The starting design is a nanobody set against a PDZ domain of Xenopus tropicalis membrane-associated guanylate kinase, WW and PDZ domain-containing protein 3.

Target sequence: TIPLLKGPKGFGFAIADSPMGQKVKMILDSQWCPGLQKGDVIKEICHQNVQNLTHIQVVEVLKQFPVGAEVPLLILR

Starting nanobody: EVQLLESGGGEVQPGGSLRLSCAASGFTFSDYAMSWYRQAPGKQREWVSTIATSGKPLYAESVKGRFTISRDNAKNTLYLQMSSLRAEDTAVYYCAKTGVSRRGRPSGIISWGQGTLVTVKP

The two are predicted to dock like this:
């Protein structure tokens, strides 16, 4: 589980489609996503499975959190 | 019920220092990231700093290097040490509990204190 932190510009990573869900495509600023690595597949955001959601849907889930929020992310590695 | 009570505000000269405190009750303090926000007259409330459940501090660029956030989980208290204060730091400062615990379900709701006024004289 990765403790994401919502910064003014977001969580500091980008995602792309993969067979098992959204995959971390790039780490933009690791201070907001400590321990997250390129290639990690996102399984759960805030304890809700997101593997069946589209790219746009996962982006919208991540956008809803206020700046300053700490958000648990469960990944497959 | 969640209660957050800020204190420590006051008037200070430019370059001065203040330490804000926030007494928290009604929740398991150590399970939540805690934040400071501020609202200057006529402006929207803006994020200042967050301390994660791990103790990792994060800061807005406008305060980095001048402010230090800390927490004392034994006392259920959040702190903000402010140094090198400027007129632009004049605002009501709010203690905030984020709605997401490291172990609980997400809520997205931020609980707010009543605020404490910090005035940096011109």
């Amino acid at each position: 589980t990765i403790p994401l932190l919502k910064g003014p510009k977001g969580f500091g990573f980008a995602i792309a489609d993969s067979p098992m869900g959204q995959k971390v495509k790039m780490i933009l600023d690791s201070q907001w996503c400590p321990g997250l690595q390129k290639g990690d597949v996102i399984k759960e955001i805030c304890h809700q499975n997101v593997q069946n959601l589209t790219h746009i849907q996962v982006v919208e889930v991540l956008k809803q959190f206020p700046v300053g929020a700490e958000v648990p992310l469960l990944i497959l590695r | 019920e969640v209660q957050l009570l800020e204190s420590g505000g006051g008037e200070v000269q430019p370059g001065g220092s203040l330490r804000l405190s926030c007494a928290a009750s009604g929740f398991t303090f150590s399970d939540y990231a805690m934040s400071w926000y501020r609202q200057a007259p006529g402006k929207q409330r803006e994020w200042v700093s967050t301390i994660a459940t791990s103790g990792k501090p994060l800061y807005a660029e406008s305060v980095k290097g001048r402010f230090t956030i800390s927490r004392d989980n034994a006392k259920n208290t959040l702190y903000l040490q402010m140094s090198s204060l400027r007129a632009e730091d004049t605002a009501v400062y709010y203690c905030a509990k984020t709605g997401v615990s490291r172990r609980g379900r997400p809520s997205g709701i931020i609980s707010w204190g009543q605020g404490t006024l910090v005035t940096v004289k011109p």

Numbering runs sequentially along each chain, and residues belong to the nanobody unless marked as the target's. In the framework, Tyr37 hydrogen-bonds to the backbone of target Val67, and Trp47 rests against target Pro8, Trp32, Val67 and Gly68. Ala33 in CDR1 and Thr53 in CDR2 meet target Glu70, on a strand. In CDR3, Thr98 contacts target Ala69, Val100 target Cys46 and Pro72, and Ile110 target Pro66.

All structures and outcomes here are computed, and none has been checked by experiment. Each mutant is compared with the parent sequence, the best design so far.

## Charges in CDR3

What do Arg102→Lys, Arg105→His and Pro106→Glu do together?

They are predicted to be neutral, so the parent sequence stays. Position 102 only grazes target His47 with either side chain, 105 has no lasting partner, and 106 loses a faint contact with target Cys46. These side chains probably contribute little.

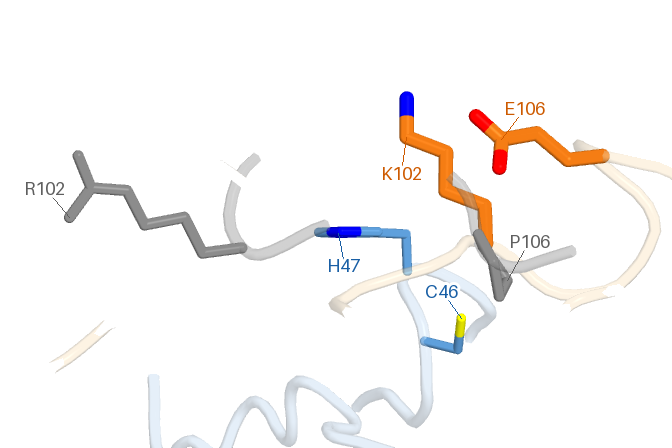
Arg102→Lys and Pro106→Glu near target Cys46 and His47, with the old binder overlaid on the new pose (old side chains gray, new orange, target residues blue). Here and below, any dashes link polar atoms that lie close in one sampled model; the text goes by what most predictions agree on, which may be fewer bonds.

## Around CDR2

How does a mutant with Ala52→Ser, Thr53→Ser and Leu58→Tyr, plus Ser107→Pro in CDR3, fare?

Predicted affinity is about the same, and nothing is kept. Ser53 retains a side-chain hydrogen bond to target Glu70, though not threonine's other contacts, and Tyr58 covers target Leu5 and Trp32 as leucine did. Lys56 loses its bond to the backbone of target Gln31 while Thr50 gains target Leu5, perhaps an even trade.

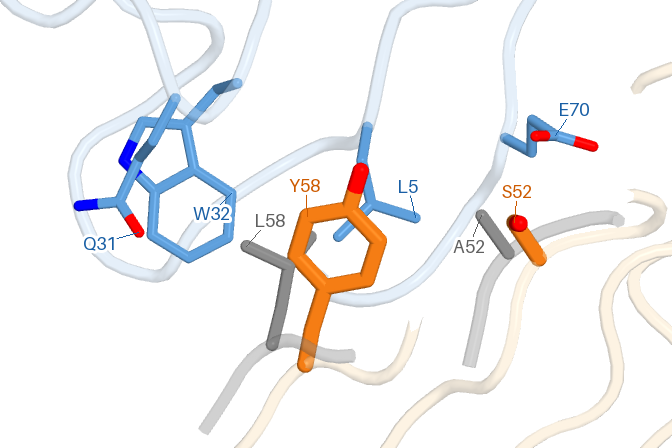
Leu58→Tyr and Ala52→Ser with target Leu5, Gln31, Trp32 and Glu70.

## All three loops

What follows from Ser35→Leu, Lys56→Arg, Thr98→Asn and Gly99→Met?

Predicted affinity is higher, and this mutant becomes the parent sequence. Where glycine had no stable contact, Met99 lies on a hydrophobic patch of target Phe65, Pro66 and Ala69. Asn98 adds a hydrogen bond to the backbone of target Glu70, Leu35 fits more closely against target Gly68, and Arg56 keeps lysine's bond to target Gln31. Burying nonpolar surface and pairing backbone groups plausibly both help, but no mutation can be credited alone.

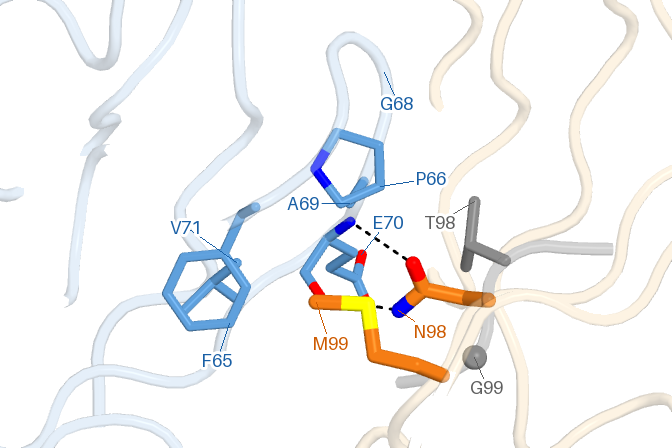
Thr98→Asn and Gly99→Met against target Phe65, Pro66, Ala69 and Glu70.

## Positions 58, 101 and 104

What is the effect of Leu58→Gly, Ser101→Arg and Gly104→Tyr?

They are predicted to weaken binding greatly and are dropped. In the parent sequence, Leu58 covers target Leu5 and Trp32, Ser101 brushes target Pro72, and the Gly104 backbone bonds to target His47. The mutant cannot be placed reliably, so lost packing and a crowded CDR3 are only possibilities.

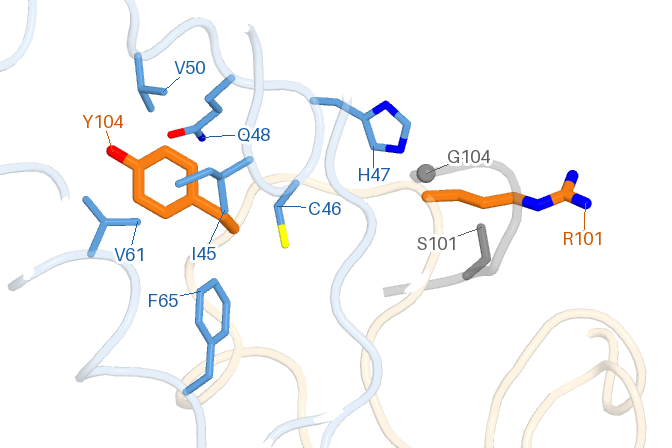
Gly104→Tyr and Ser101→Arg, overlaid on the earlier pose, near target Cys46, His47, Gln48 and Phe65.

## Aliphatic side chains

Do Leu35→Ser, Met99→Leu, Val100→Ile and Arg103→Gly help or hurt?

The set is predicted to be strongly deleterious and is discarded. No trustworthy pose emerges. The mutations alter residues resting on target Gly68 (Leu35), the Phe65 patch (Met99), and Cys46 and Pro72 (Val100), so shape may matter as well as hydrophobicity.

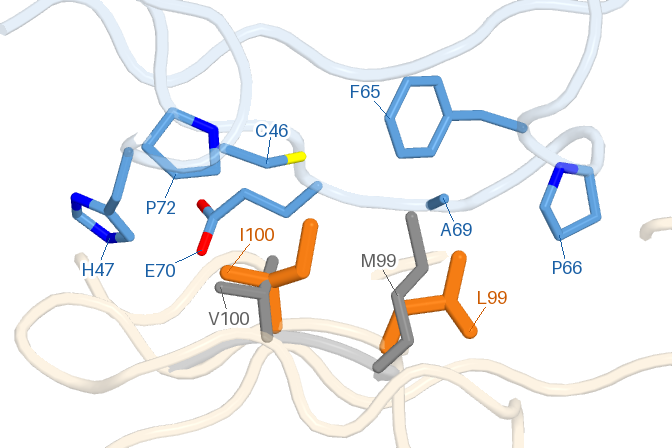
Val100→Ile and Met99→Leu with target Cys46, Phe65, Pro66, Ala69 and Pro72.

## Positions 99 and 105

What about Met99→Val with Arg105→Leu?

Predicted affinity is lower, and the parent sequence stands. Val99 reaches target Phe65 but no longer Pro66 or Ala69, while position 105 still only skims target His47. The likely cause is that short, branched valine cannot span the patch as methionine does.

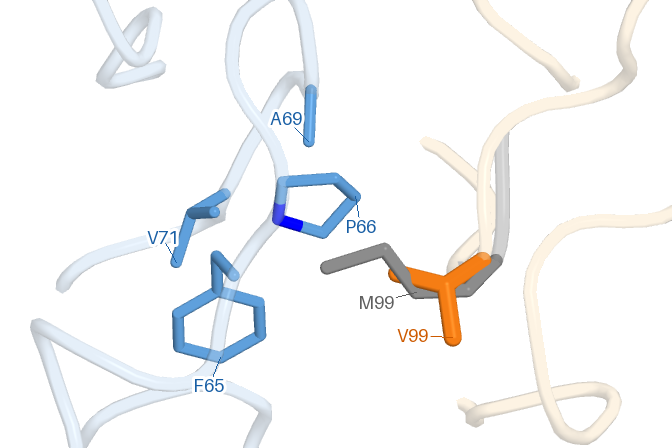
Met99→Val beside target Phe65, Pro66, Ala69 and Val71.

## Rings in CDR3

How do Arg102→Tyr, Arg103→Ser, Gly104→His and Ile110→Trp compare with the parent sequence?

They are predicted to weaken binding and are not kept. Tyr102 gains target Pro3, and Trp110 extends from target Pro66 onto Ala69. Met99, however, loses those same proline and alanine contacts, suggesting that the large indole competes with it.

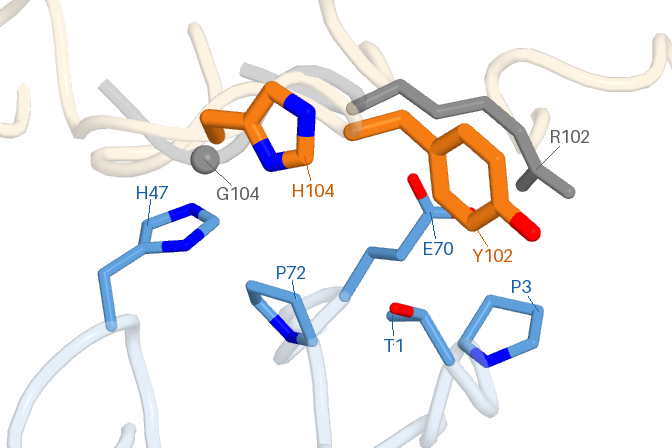
Arg102→Tyr and Gly104→His near target Pro3, His47 and Pro72.

## An aromatic pair

What happens with Gly104→Phe and Ile110→Tyr?

The pair is predicted to be neutral, leaving the parent sequence in place. The pose shifts, and Phe104 trades the backbone bond to target His47 for packing against target Gln64, Phe65 and Pro66. Tyr110 covers target Pro66 and Ala69 and bonds to the target backbone at Val67 and Ala69. Met99 loses its whole patch, so the gains seem merely to replace what was there.

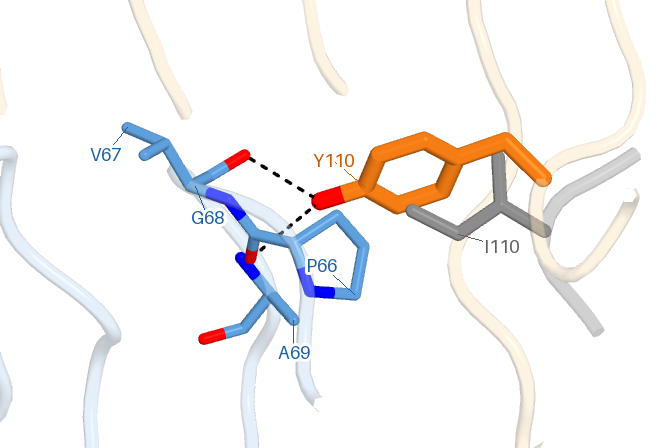
Ile110→Tyr against target Pro66, Val67, Gly68 and Ala69.

## Positions 35 and 104

Where do Leu35→Phe and Gly104→Asp lead?

Predicted affinity is far lower, and both are rejected. With no dependable pose, the cause is uncertain. Phenylalanine may be too large for leucine's place against target Gly68, or aspartate may distort the backbone that bonds to target His47.

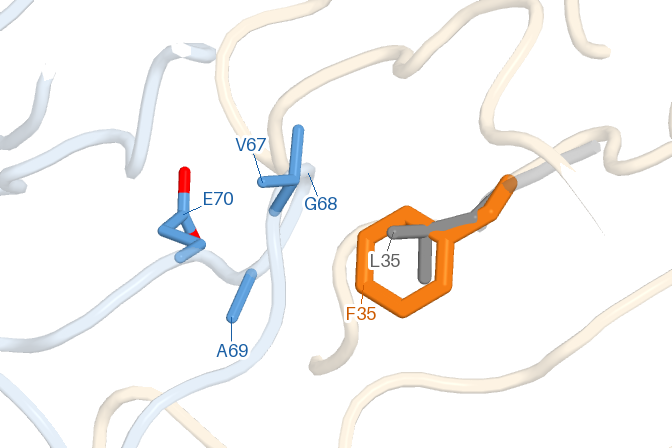
Leu35→Phe near target Val67, Gly68, Ala69 and Glu70.

## Positions 52, 98 and 104

What results from Ala52→Tyr, Asn98→Leu and Gly104→Gln?

This mutant is predicted to weaken binding sharply and is set aside. Its placement is unresolved. Leucine cannot reproduce the Asn98 side-chain bond to the backbone of target Glu70, though added bulk at 52 or 104 could also be responsible.

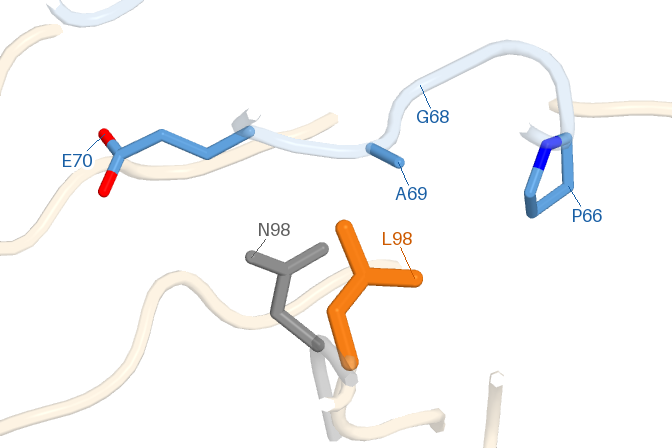
Asn98→Leu, overlaid on the earlier pose, beside target Pro66, Gly68, Ala69 and Glu70.

## Side-chain size in CDR2

How do Ala52→Gly, Pro57→Thr and Leu58→Gly fare?

They are predicted to be beneficial and join the parent sequence. Gly58 gives up leucine's packing, Gly52 still grazes target Glu70, and Thr57 has no stable partner. Elsewhere, Thr50 gains target Leu5, Arg56 gains target Pro34, and the Arg102 backbone bonds to target His47. Against that, Trp47 loses target Pro8, Met99 loses target Pro66, and Thr53 loses its hydrogen bond to target Glu70.

A more flexible CDR2 may settle better, but the contacts give no clear reason. Leu58→Gly also appeared in an earlier, rejected mutant, so a group's outcome need not apply to each member.

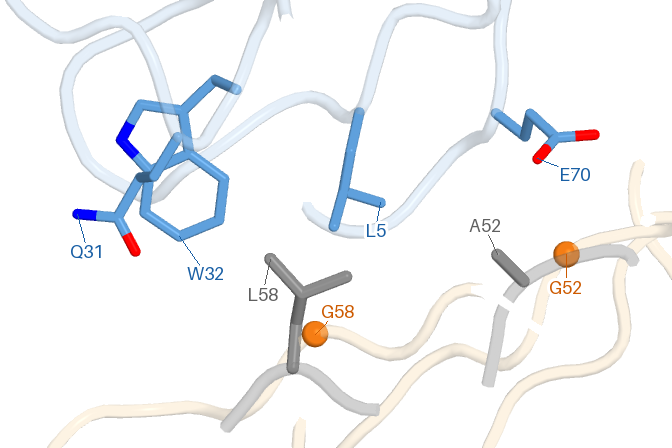
Leu58→Gly and Ala52→Gly with target Leu5, Gln31, Trp32 and Glu70.

## Positions 54 and 109

What do Ser54→Gly in CDR2 and Ile109→Gly in CDR3 change?

They are predicted to strengthen binding, and both are carried forward. Neither position holds a stable target contact before or after, but Thr53 recovers its hydrogen bond to target Glu70. The effect is presumably indirect, through loop conformation.

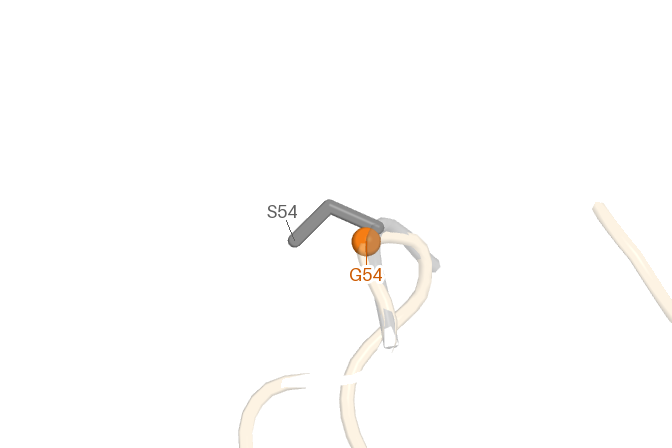
Ser54→Gly, with no target residue near enough to draw.

## Positions 56, 99 and 101

What comes of Arg56→Phe, Met99→Val and Ser101→Thr?

Predicted affinity is much lower, so the parent sequence remains. The mutant has no credible pose. Arg56 had been bonding to the backbone of target Pro3 and Gln31, which a phenyl ring cannot do, and valine again shortens position 99. Threonine might also disturb the Ser101 backbone bond to target His47.

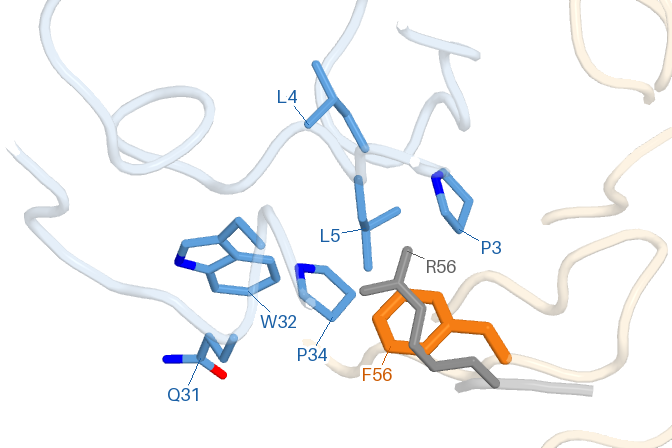
Arg56→Phe near target Pro3, Gln31, Trp32 and Pro34.

## Moving arginines

Do Thr53→Arg, Arg102→Tyr and Gly104→Arg help or hurt?

Together they are predicted to be highly deleterious, and none is retained. Despite its complementary charge, Arg53 hardly meets target Glu70, where threonine made a hydrogen bond. Met99 also loses target Ala69. Arg104 keeps the backbone bond to target His47, and Tyr102 engages target Thr1 and His47, apparently without compensating.

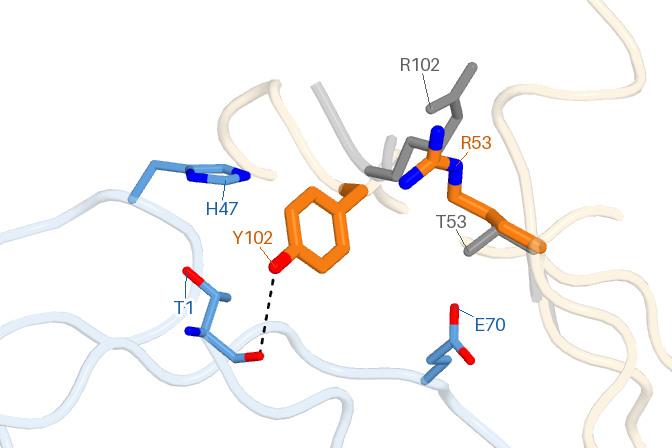
Arg102→Tyr and Thr53→Arg with target Thr1, His47 and Glu70.

## Positions 33 and 98

What is the effect of Ala33→Val with Asn98→Asp?

The pair is predicted to weaken binding severely and is dropped. No reliable pose is found, but both original residues touch target Glu70. Aspartate would bring a negative charge beside that glutamate and remove the amide's hydrogen-bond donor, while valine might crowd it.

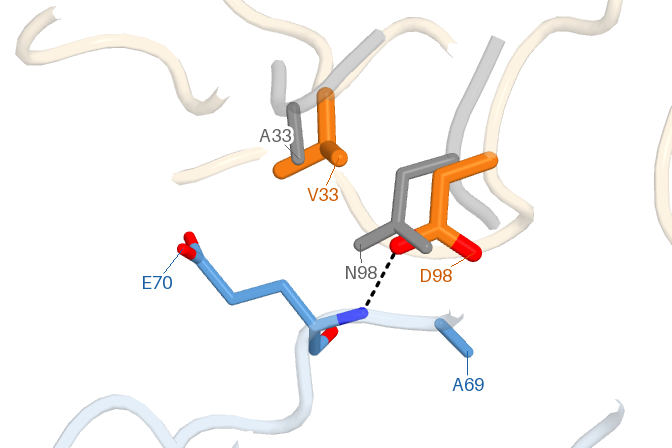
Asn98→Asp and Ala33→Val beside target Ala69 and Glu70.

## Positions 98, 99 and 104

How does a mutant carrying Asn98→Phe, Met99→Ile and Gly104→Gln compare?

Its predicted affinity is far lower, and it is not adopted. The nanobody sits differently, with Phe98 against target Ile45, Cys46, Gln48, Val61 and Phe65, and Ile99 against target Val61. The hydrogen bonds from 98 to target Glu70 and from 104 to target His47 disappear, and the new packing seems a poor substitute.

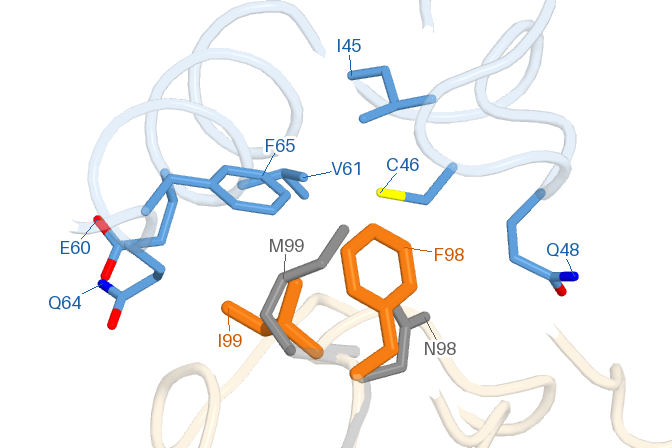
Asn98→Phe and Met99→Ile near target Ile45, Cys46, Val61 and Phe65, with the old binder overlaid on the new pose.

## What the predictions favor

The best design carries Ser35→Leu, Ala52→Gly, Ser54→Gly, Lys56→Arg, Pro57→Thr, Leu58→Gly, Thr98→Asn, Gly99→Met and Ile109→Gly. Its predicted affinity is far higher than the starting design's, and its interface is modelled with moderate confidence.

Final nanobody: EVQLLESGGGEVQPGGSLRLSCAASGFTFSDYAMLWYRQAPGKQREWVSTIGTGGRTGYAESVKGRFTISRDNAKNTLYLQMSSLRAEDTAVYYCAKNMVSRRGRPSGGISWGQGTLVTVKP

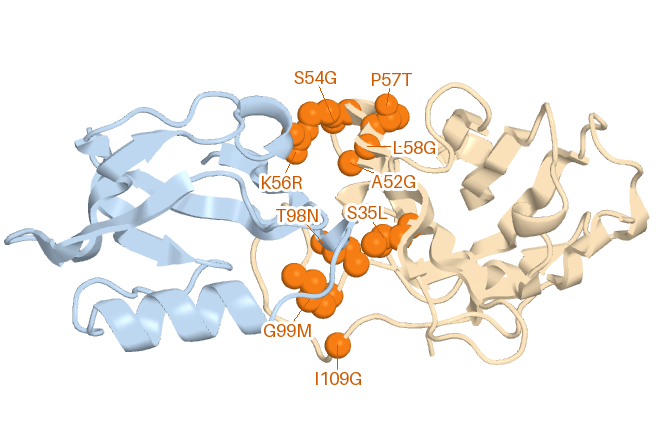
The final complex, with the target pale blue, the nanobody pale orange and side chains that differ from the start as orange spheres.

The predictions favor a binder that covers the target from Phe65 to Pro72. Its nonpolar surface suits long, flexible Met99, supported by aliphatic Leu35, Val100 and Ile110, with framework Tyr37 and Trp47 holding target Val67. Around target Glu70, the preferred residues are compact and uncharged: Ala33, a hydroxyl at 53 and an amide at 98. At the edges, Arg56 donates hydrogen bonds to the target backbone, and the backbone at 101 and 104 engages target His47. Glycines at 52, 54, 58 and 109 are favored in the combinations tried.

The predictions argue against shortening Met99, adding CDR3 aromatics that displace it, putting arginine at 53, replacing Asn98 with an acidic or hydrophobic residue, and placing phenylalanine at 35 or 56. These mutations all came in groups, so each individual preference remains an inference.